# Minibinder design against an HI0074 family protein

The target is a bacterial nucleotidyltransferase substrate binding protein of the HI0074 family, or possibly one domain of it. Its binding site is a helical surface where a nonpolar patch lies among charged side chains, many of them arginines and lysines.

Target sequence: MERLKQRIGTARKALLRFGKLANLSQPNDIERDASIQRFEFSFEAVWKAAQRHLQIIEGIDAASPKTVIRASLQTNLFDEDESRLALQMADDRNLTSHTYNEALAKKIFSRLGAYHKLMGNWLNRMEERLGKSSVPRA

The starting design is an 83-residue minibinder: SLRRKSKGPEPFVDNDFLEAFLEAQDYVLASGGSPEGLAAVKKFRRFALDAFANDRPVSEEEFDRHADELEAELAEIARRRAQ

Binder helix 1 runs along target T10, K13, A14, R17, A34, Q37, R38 and F41, while helix 2 covers a stretch from target I30 to E44. Each trial makes a substitution in the parent, the best design up to that point. All structures and effects on binding described here are computed, and none is measured.

## The loops and helices, from target K48 to I30

Trial 1 makes D55->P in a binder loop, and predicted binding is weaker. The aspartate forms salt bridges with target R7 and K48, whereas proline has no charge and keeps no steady contact with the target. Losing those charge pairs is the likely cost. The starting design remains the parent.

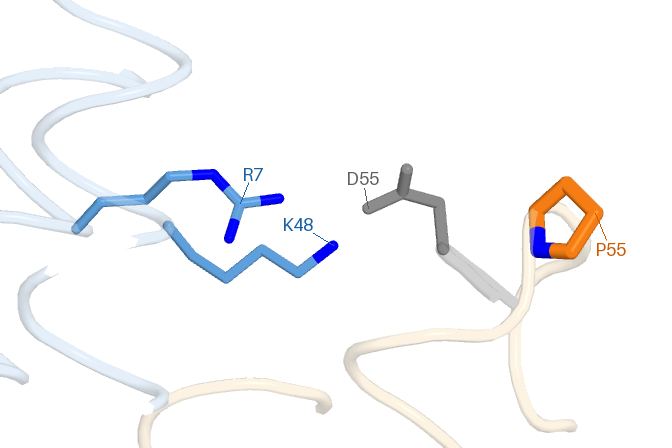
Binder D55->P near target R7 and K48, with the old side chain in gray, the new one in orange and target residues in blue. Only one of the repeated predictions is pictured each time, with dashes for its possible hydrogen bonds; only those that persist from model to model count as bonds in the text.

In trial 2, Q25->E in helix 1 is predicted to weaken binding. Glutamine rests against target A34 and R38 and hydrogen bonds to Q37, R38 and the A34 backbone. Glutamate still touches A34 and forms a salt bridge with R38, but that hydrogen bond network is gone, probably because a carboxylate cannot donate as an amide does. Elsewhere, binder R45 gains contact with target F41, while binder D14 and D55 lose their salt bridges to target R7.

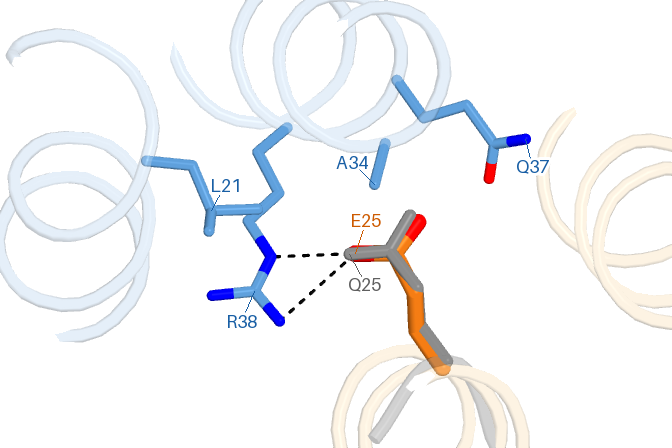
Binder Q25->E with target L21, A34, Q37 and R38.

L49->K in helix 2, trial 3, leaves predicted binding about the same. Leucine lies against target F41 and E44. Lysine keeps only the E44 contact and brings its positive charge near target R93. Binder R45 shifts its packing from target Q37 to F41, which may partly compensate, and binder D55 loses its salt bridge with target K48. A tie does not replace the parent.

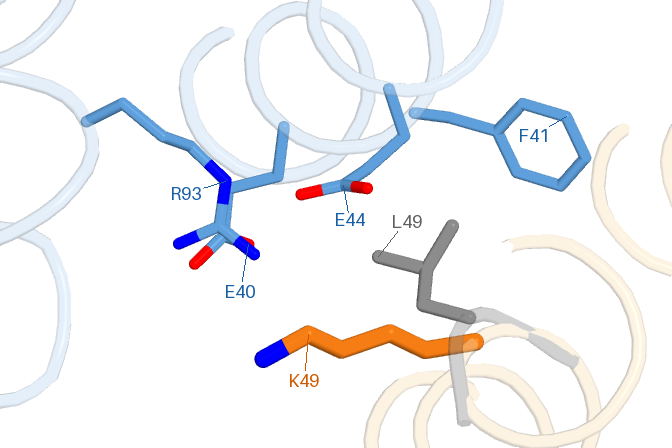
Binder L49->K with target E40, F41, E44 and R93.

Trial 4 puts D55->E in the loop, with little change in predicted binding. Glutamate is longer than aspartate but pairs with the same target residues, R7 and K48. Set beside the proline result, this suggests that a negative charge matters more here than its exact reach.

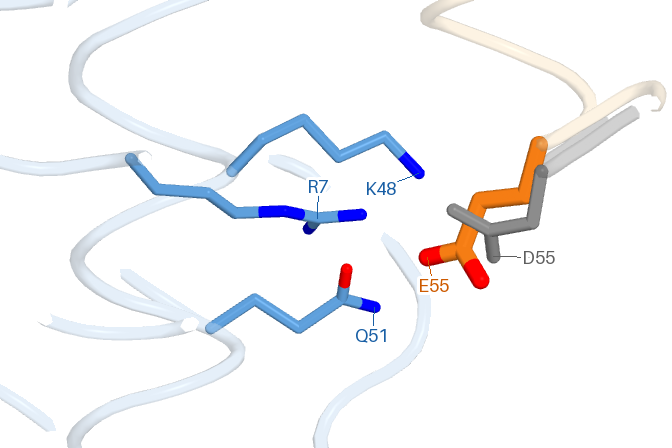
Binder D55->E with target R7, K48 and Q51.

G33->F, in the loop between the binder helices, is expected to hurt binding in trial 5. Both glycine and phenylalanine only graze target I30, so the ring adds no real packing, and binder D14 loses its salt bridge with target R7. The local contacts do not explain the result, though the turn may depend on glycine's backbone freedom.

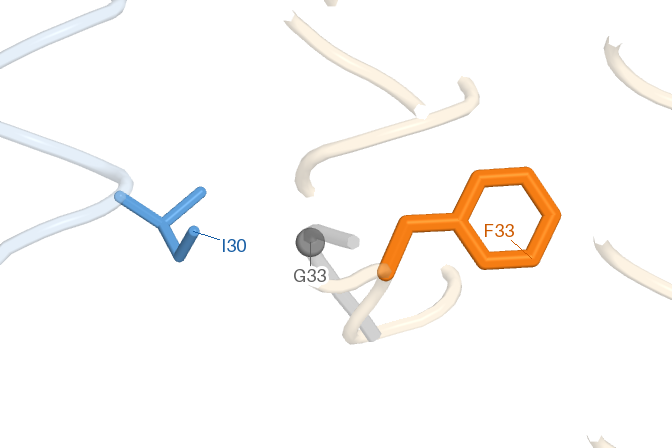
Binder G33->F beside target I30.

With Q25->F in helix 1, trial 6, predicted binding is much weaker. The variant cannot be placed reliably on the target, so its contacts are unknown. A phenyl ring cannot make glutamine's hydrogen bonds to target A34, Q37 and R38, and it may also be too bulky for the space.

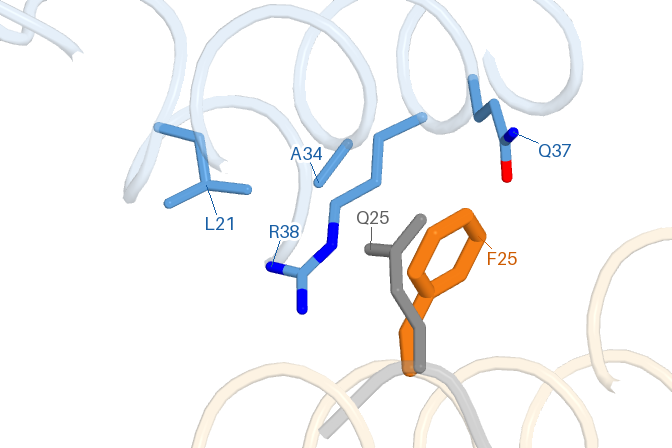
Binder Q25->F with target L21, A34, Q37 and R38.

Trial 7, L38->M in helix 2, is predicted to be roughly neutral. Like leucine, methionine sits against target I30, D33 and A34, and the binder backbone keeps its hydrogen bond to target Q37. Either nonpolar side chain appears to cover this patch. The salt bridge from binder D14 to target R7 disappears without an evident penalty.

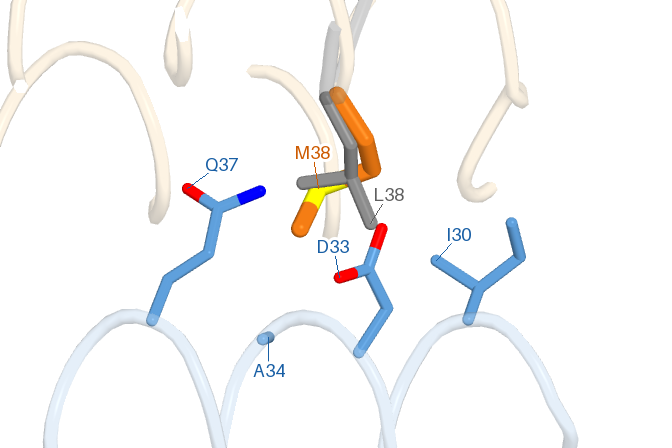
Binder L38->M with target I30, D33, A34 and Q37.

## Helix 1 and the surface around target K13, R17 and R38

Trial 8 introduces L22->D into the parent, still the starting design, and is predicted to weaken binding greatly. Leucine lies along target R17 and R38. Aspartate touches both and even forms salt bridges with them. Other contacts shift: binder V13, N15 and L29 gain packing against target F41, K13 and I30 respectively, binder D14 leaves target R7 and T10, and binder N15 loses its hydrogen bond to target K13.

Arginine has a hydrocarbon stem as well as a charged tip, and binder D26 already pairs with both of these arginines. Another carboxylate may therefore gain too little to repay the cost of shedding its water and replacing leucine's nonpolar surface.

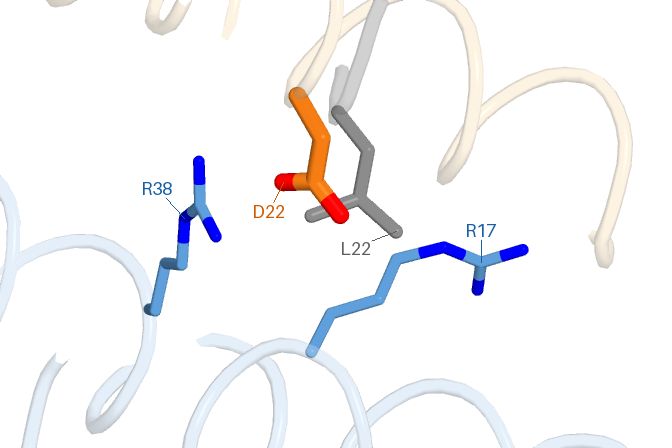
Binder L22->D with target R17 and R38.

Predicted binding holds roughly steady with N15->D in trial 9. The asparagine's hydrogen bond to target K13 becomes a salt bridge, and the aspartate also hydrogen bonds to target T10. Neighboring binder D14 loses its pairing with target R7. The new polar contacts seem to offer no net advantage, and the substitution is not kept.

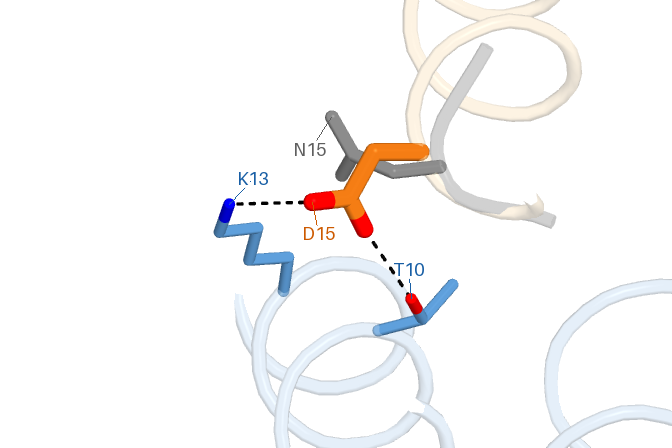
Binder N15->D with target T10 and K13.

In trial 10, L22->Y is expected to hurt binding severely. Tyrosine retains leucine's contacts with target R17 and R38 and also reaches A14, while binder D14 loses its salt bridge to target R7. These contacts do not account for so large a drop. Together with the aspartate result, it suggests that the position needs a nonpolar side chain of moderate size.

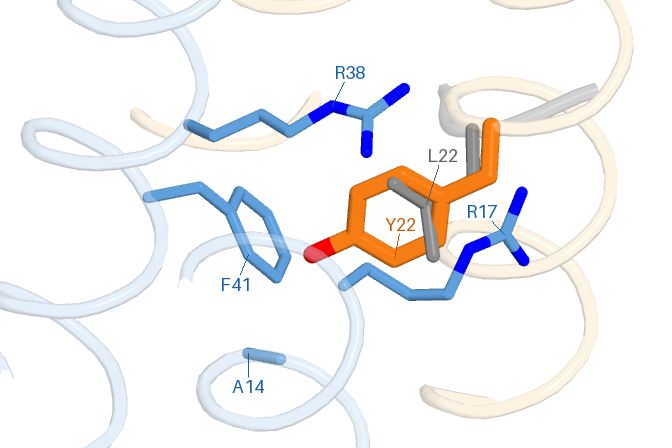
Binder L22->Y with target A14, R17, R38 and F41.

Q25->W, trial 11, makes predicted binding far weaker. As with phenylalanine, no trustworthy bound arrangement emerges. The large, rigid indole probably cannot fit where glutamine hydrogen bonds to target A34, Q37 and R38. Since similarly sized glutamate also falls short, though by less, both size and hydrogen bonding appear to matter.

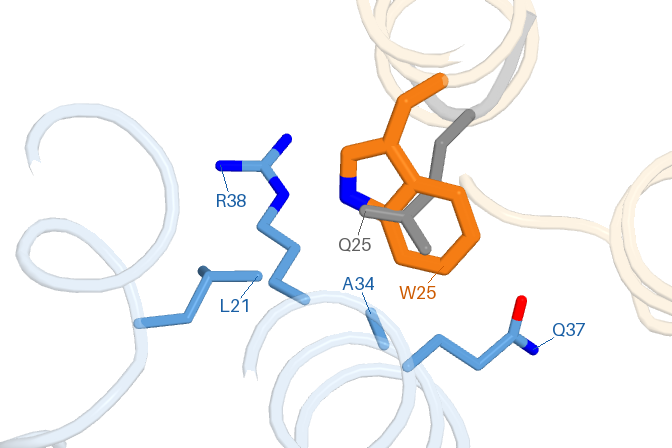
Binder Q25->W with target L21, A34, Q37 and R38.

Trial 12 makes F21->L, which is predicted to weaken binding sharply. The phenylalanine ring spans target Q37, R38 and F41, but leucine reaches only F41. Further along the helix, binder D14 loses its salt bridge to target R7, N15 its hydrogen bond to target K13, and L18 its packing against target T10. The broad ring may help seat the whole helix.

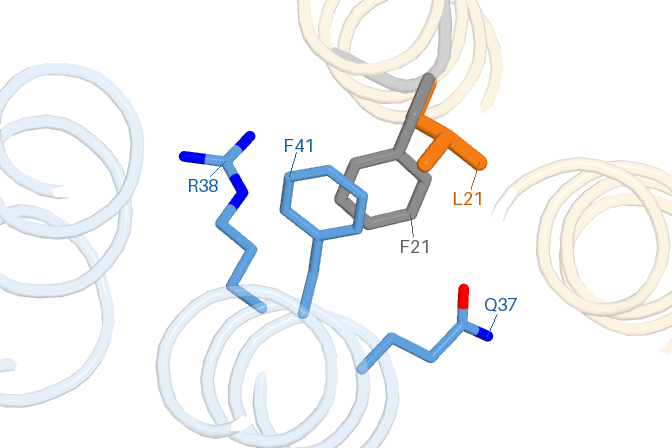
Binder F21->L with target Q37, R38 and F41.

## Helix 2 beside target F41

A48->G in trial 13 has no clear effect on predicted binding. Alanine only brushes target F41, and glycine makes no lasting contact, so the methyl group seems to contribute little. Binder D14 also loses its contacts with target R7 and T10. The starting design stays the parent.

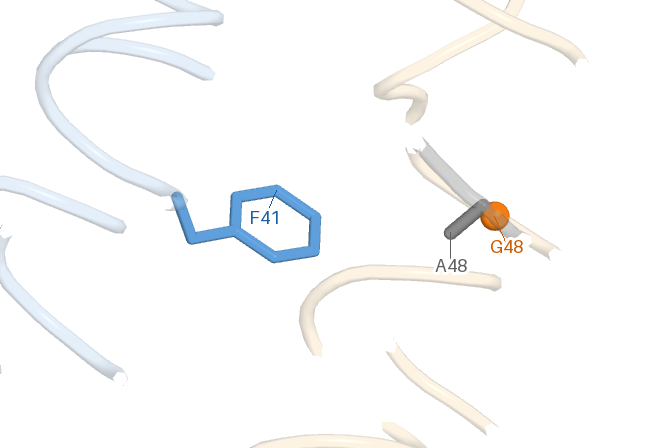
Binder A48->G beside target F41.

Trial 14 makes F52->M, and predicted binding is stronger. Phenylalanine here touches only target E44, while methionine keeps that contact and extends to F41 and A45. Its flexible, unbranched chain probably follows this surface more closely than a rigid ring can. The variant becomes the parent.

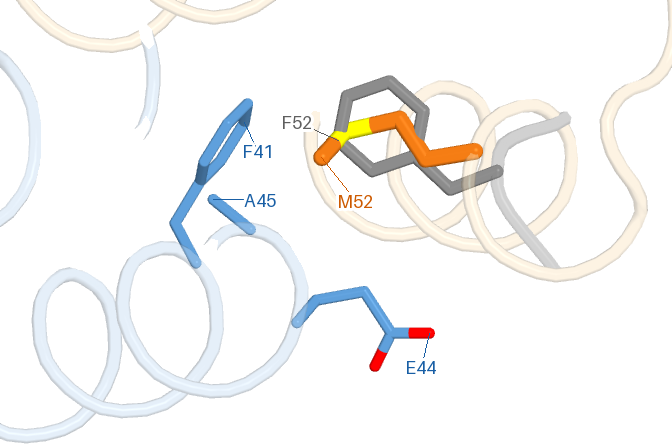
Binder F52->M with target F41, E44 and A45.

## The edge at target Q6 and the central helical face

In trial 15, F12->D in the loop before helix 1 is predicted to strengthen binding. Both side chains rest against target Q6, and binder D14 loses its salt bridge to target R7, so the contacts do not explain the gain. One possibility is that an acid suits this polar edge of a positively charged surface better than a hydrophobic ring does. The substitution is kept, and the parent now carries D12 and M52.

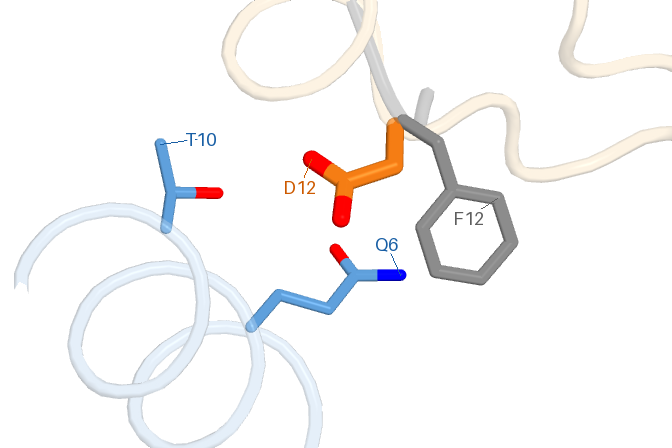
Binder F12->D with target Q6 and T10.

K42->H in helix 2, trial 16, is expected neither to help nor to hurt appreciably. Lysine and histidine each make only glancing contact with target Q37, which suggests that little depends on either side chain. The parent keeps K42.

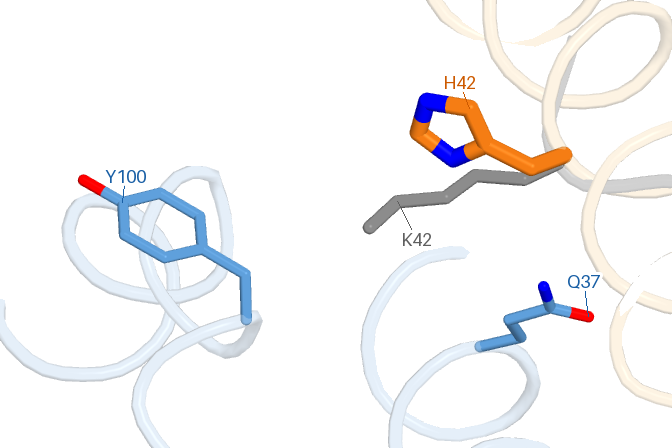
Binder K42->H with target Q37 and Y100.

With M52->Y in helix 2, trial 17, predicted binding is weaker. Tyrosine holds on to target F41 and A45 but gives up E44. Binder F17 also loses contact with target F41, while binder K42 settles against target Q37. Of the residues tried at this position, only methionine touches target F41, E44 and A45 together, which may explain its advantage over both rings. M52 stays.

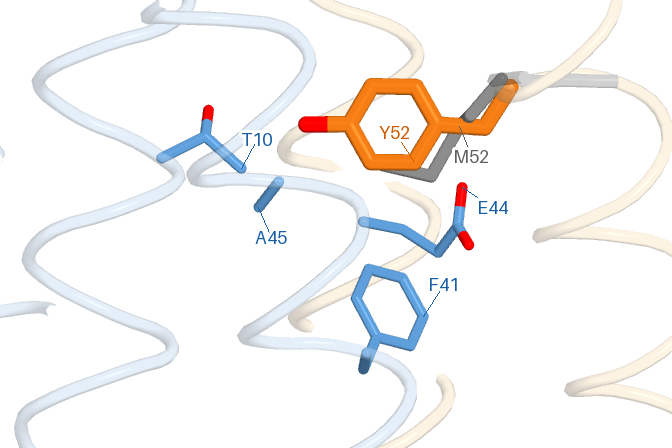
Binder M52->Y with target T10, F41, E44 and A45.

Trial 18 places D26->E in helix 1 and leaves predicted binding essentially unchanged. Either acid forms salt bridges with target R17 and R38, whose flexible side chains can presumably adjust to the extra length. The parent keeps D26.

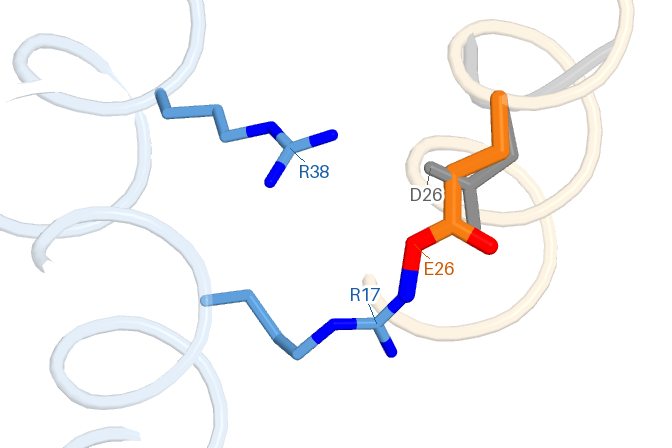
Binder D26->E with target R17 and R38.

## The interface as a whole

The best design overall carries F12->D/F52->M, and its predicted binding is much stronger than that of the starting design. Its interface is modelled with confidence.

Final sequence: SLRRKSKGPEPDVDNDFLEAFLEAQDYVLASGGSPEGLAAVKKFRRFALDAMANDRPVSEEEFDRHADELEAELAEIARRRAQ

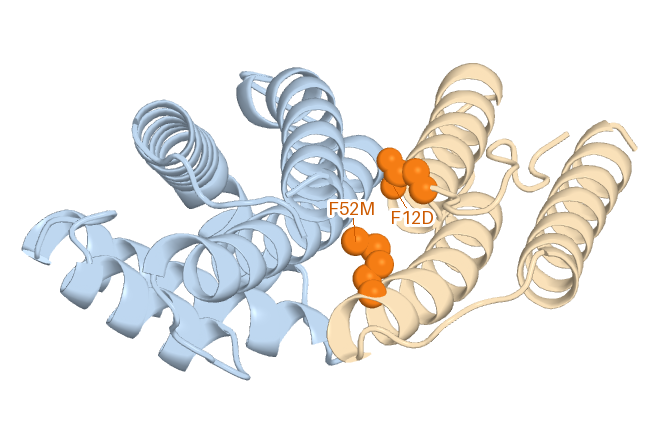
The whole final complex, with the target in pale blue, the binder in pale orange and the side chains changed by F12->D/F52->M as orange spheres.

On binder helix 1, the predictions favor a phenylalanine at 21 spanning target Q37, R38 and F41, a leucine at 22 lying along target R17 and R38, and a glutamine at 25 hydrogen bonding to target A34, Q37 and R38. These are the most sensitive positions tested. On helix 2, they favor a flexible, nonpolar methionine at 52 against target F41, E44 and A45, and accept leucine or methionine at 38.

Around this center, the predictions favor acids in particular places. Aspartate or glutamate serves at binder 55, facing target R7 and K48, and at binder 26, facing target R17 and R38. Aspartate is preferred to phenylalanine at binder 12. Binder positions 15, 42, 48 and 49 tolerate the substitutions tried, and the salt bridge from binder D14 to target R7 appears dispensable.

For predicted binding, the binder changes most worth avoiding are leucine at 21, aspartate or tyrosine at 22, and a large aromatic at 25. Glutamate at 25, phenylalanine at 33, an aromatic ring at 52 and proline at 55 carry smaller but clear costs. Although the site is rich in positive charge, the predictions favor keeping the nonpolar packing at 22 and the amide hydrogen bonds at 25 over trading either for a salt bridge.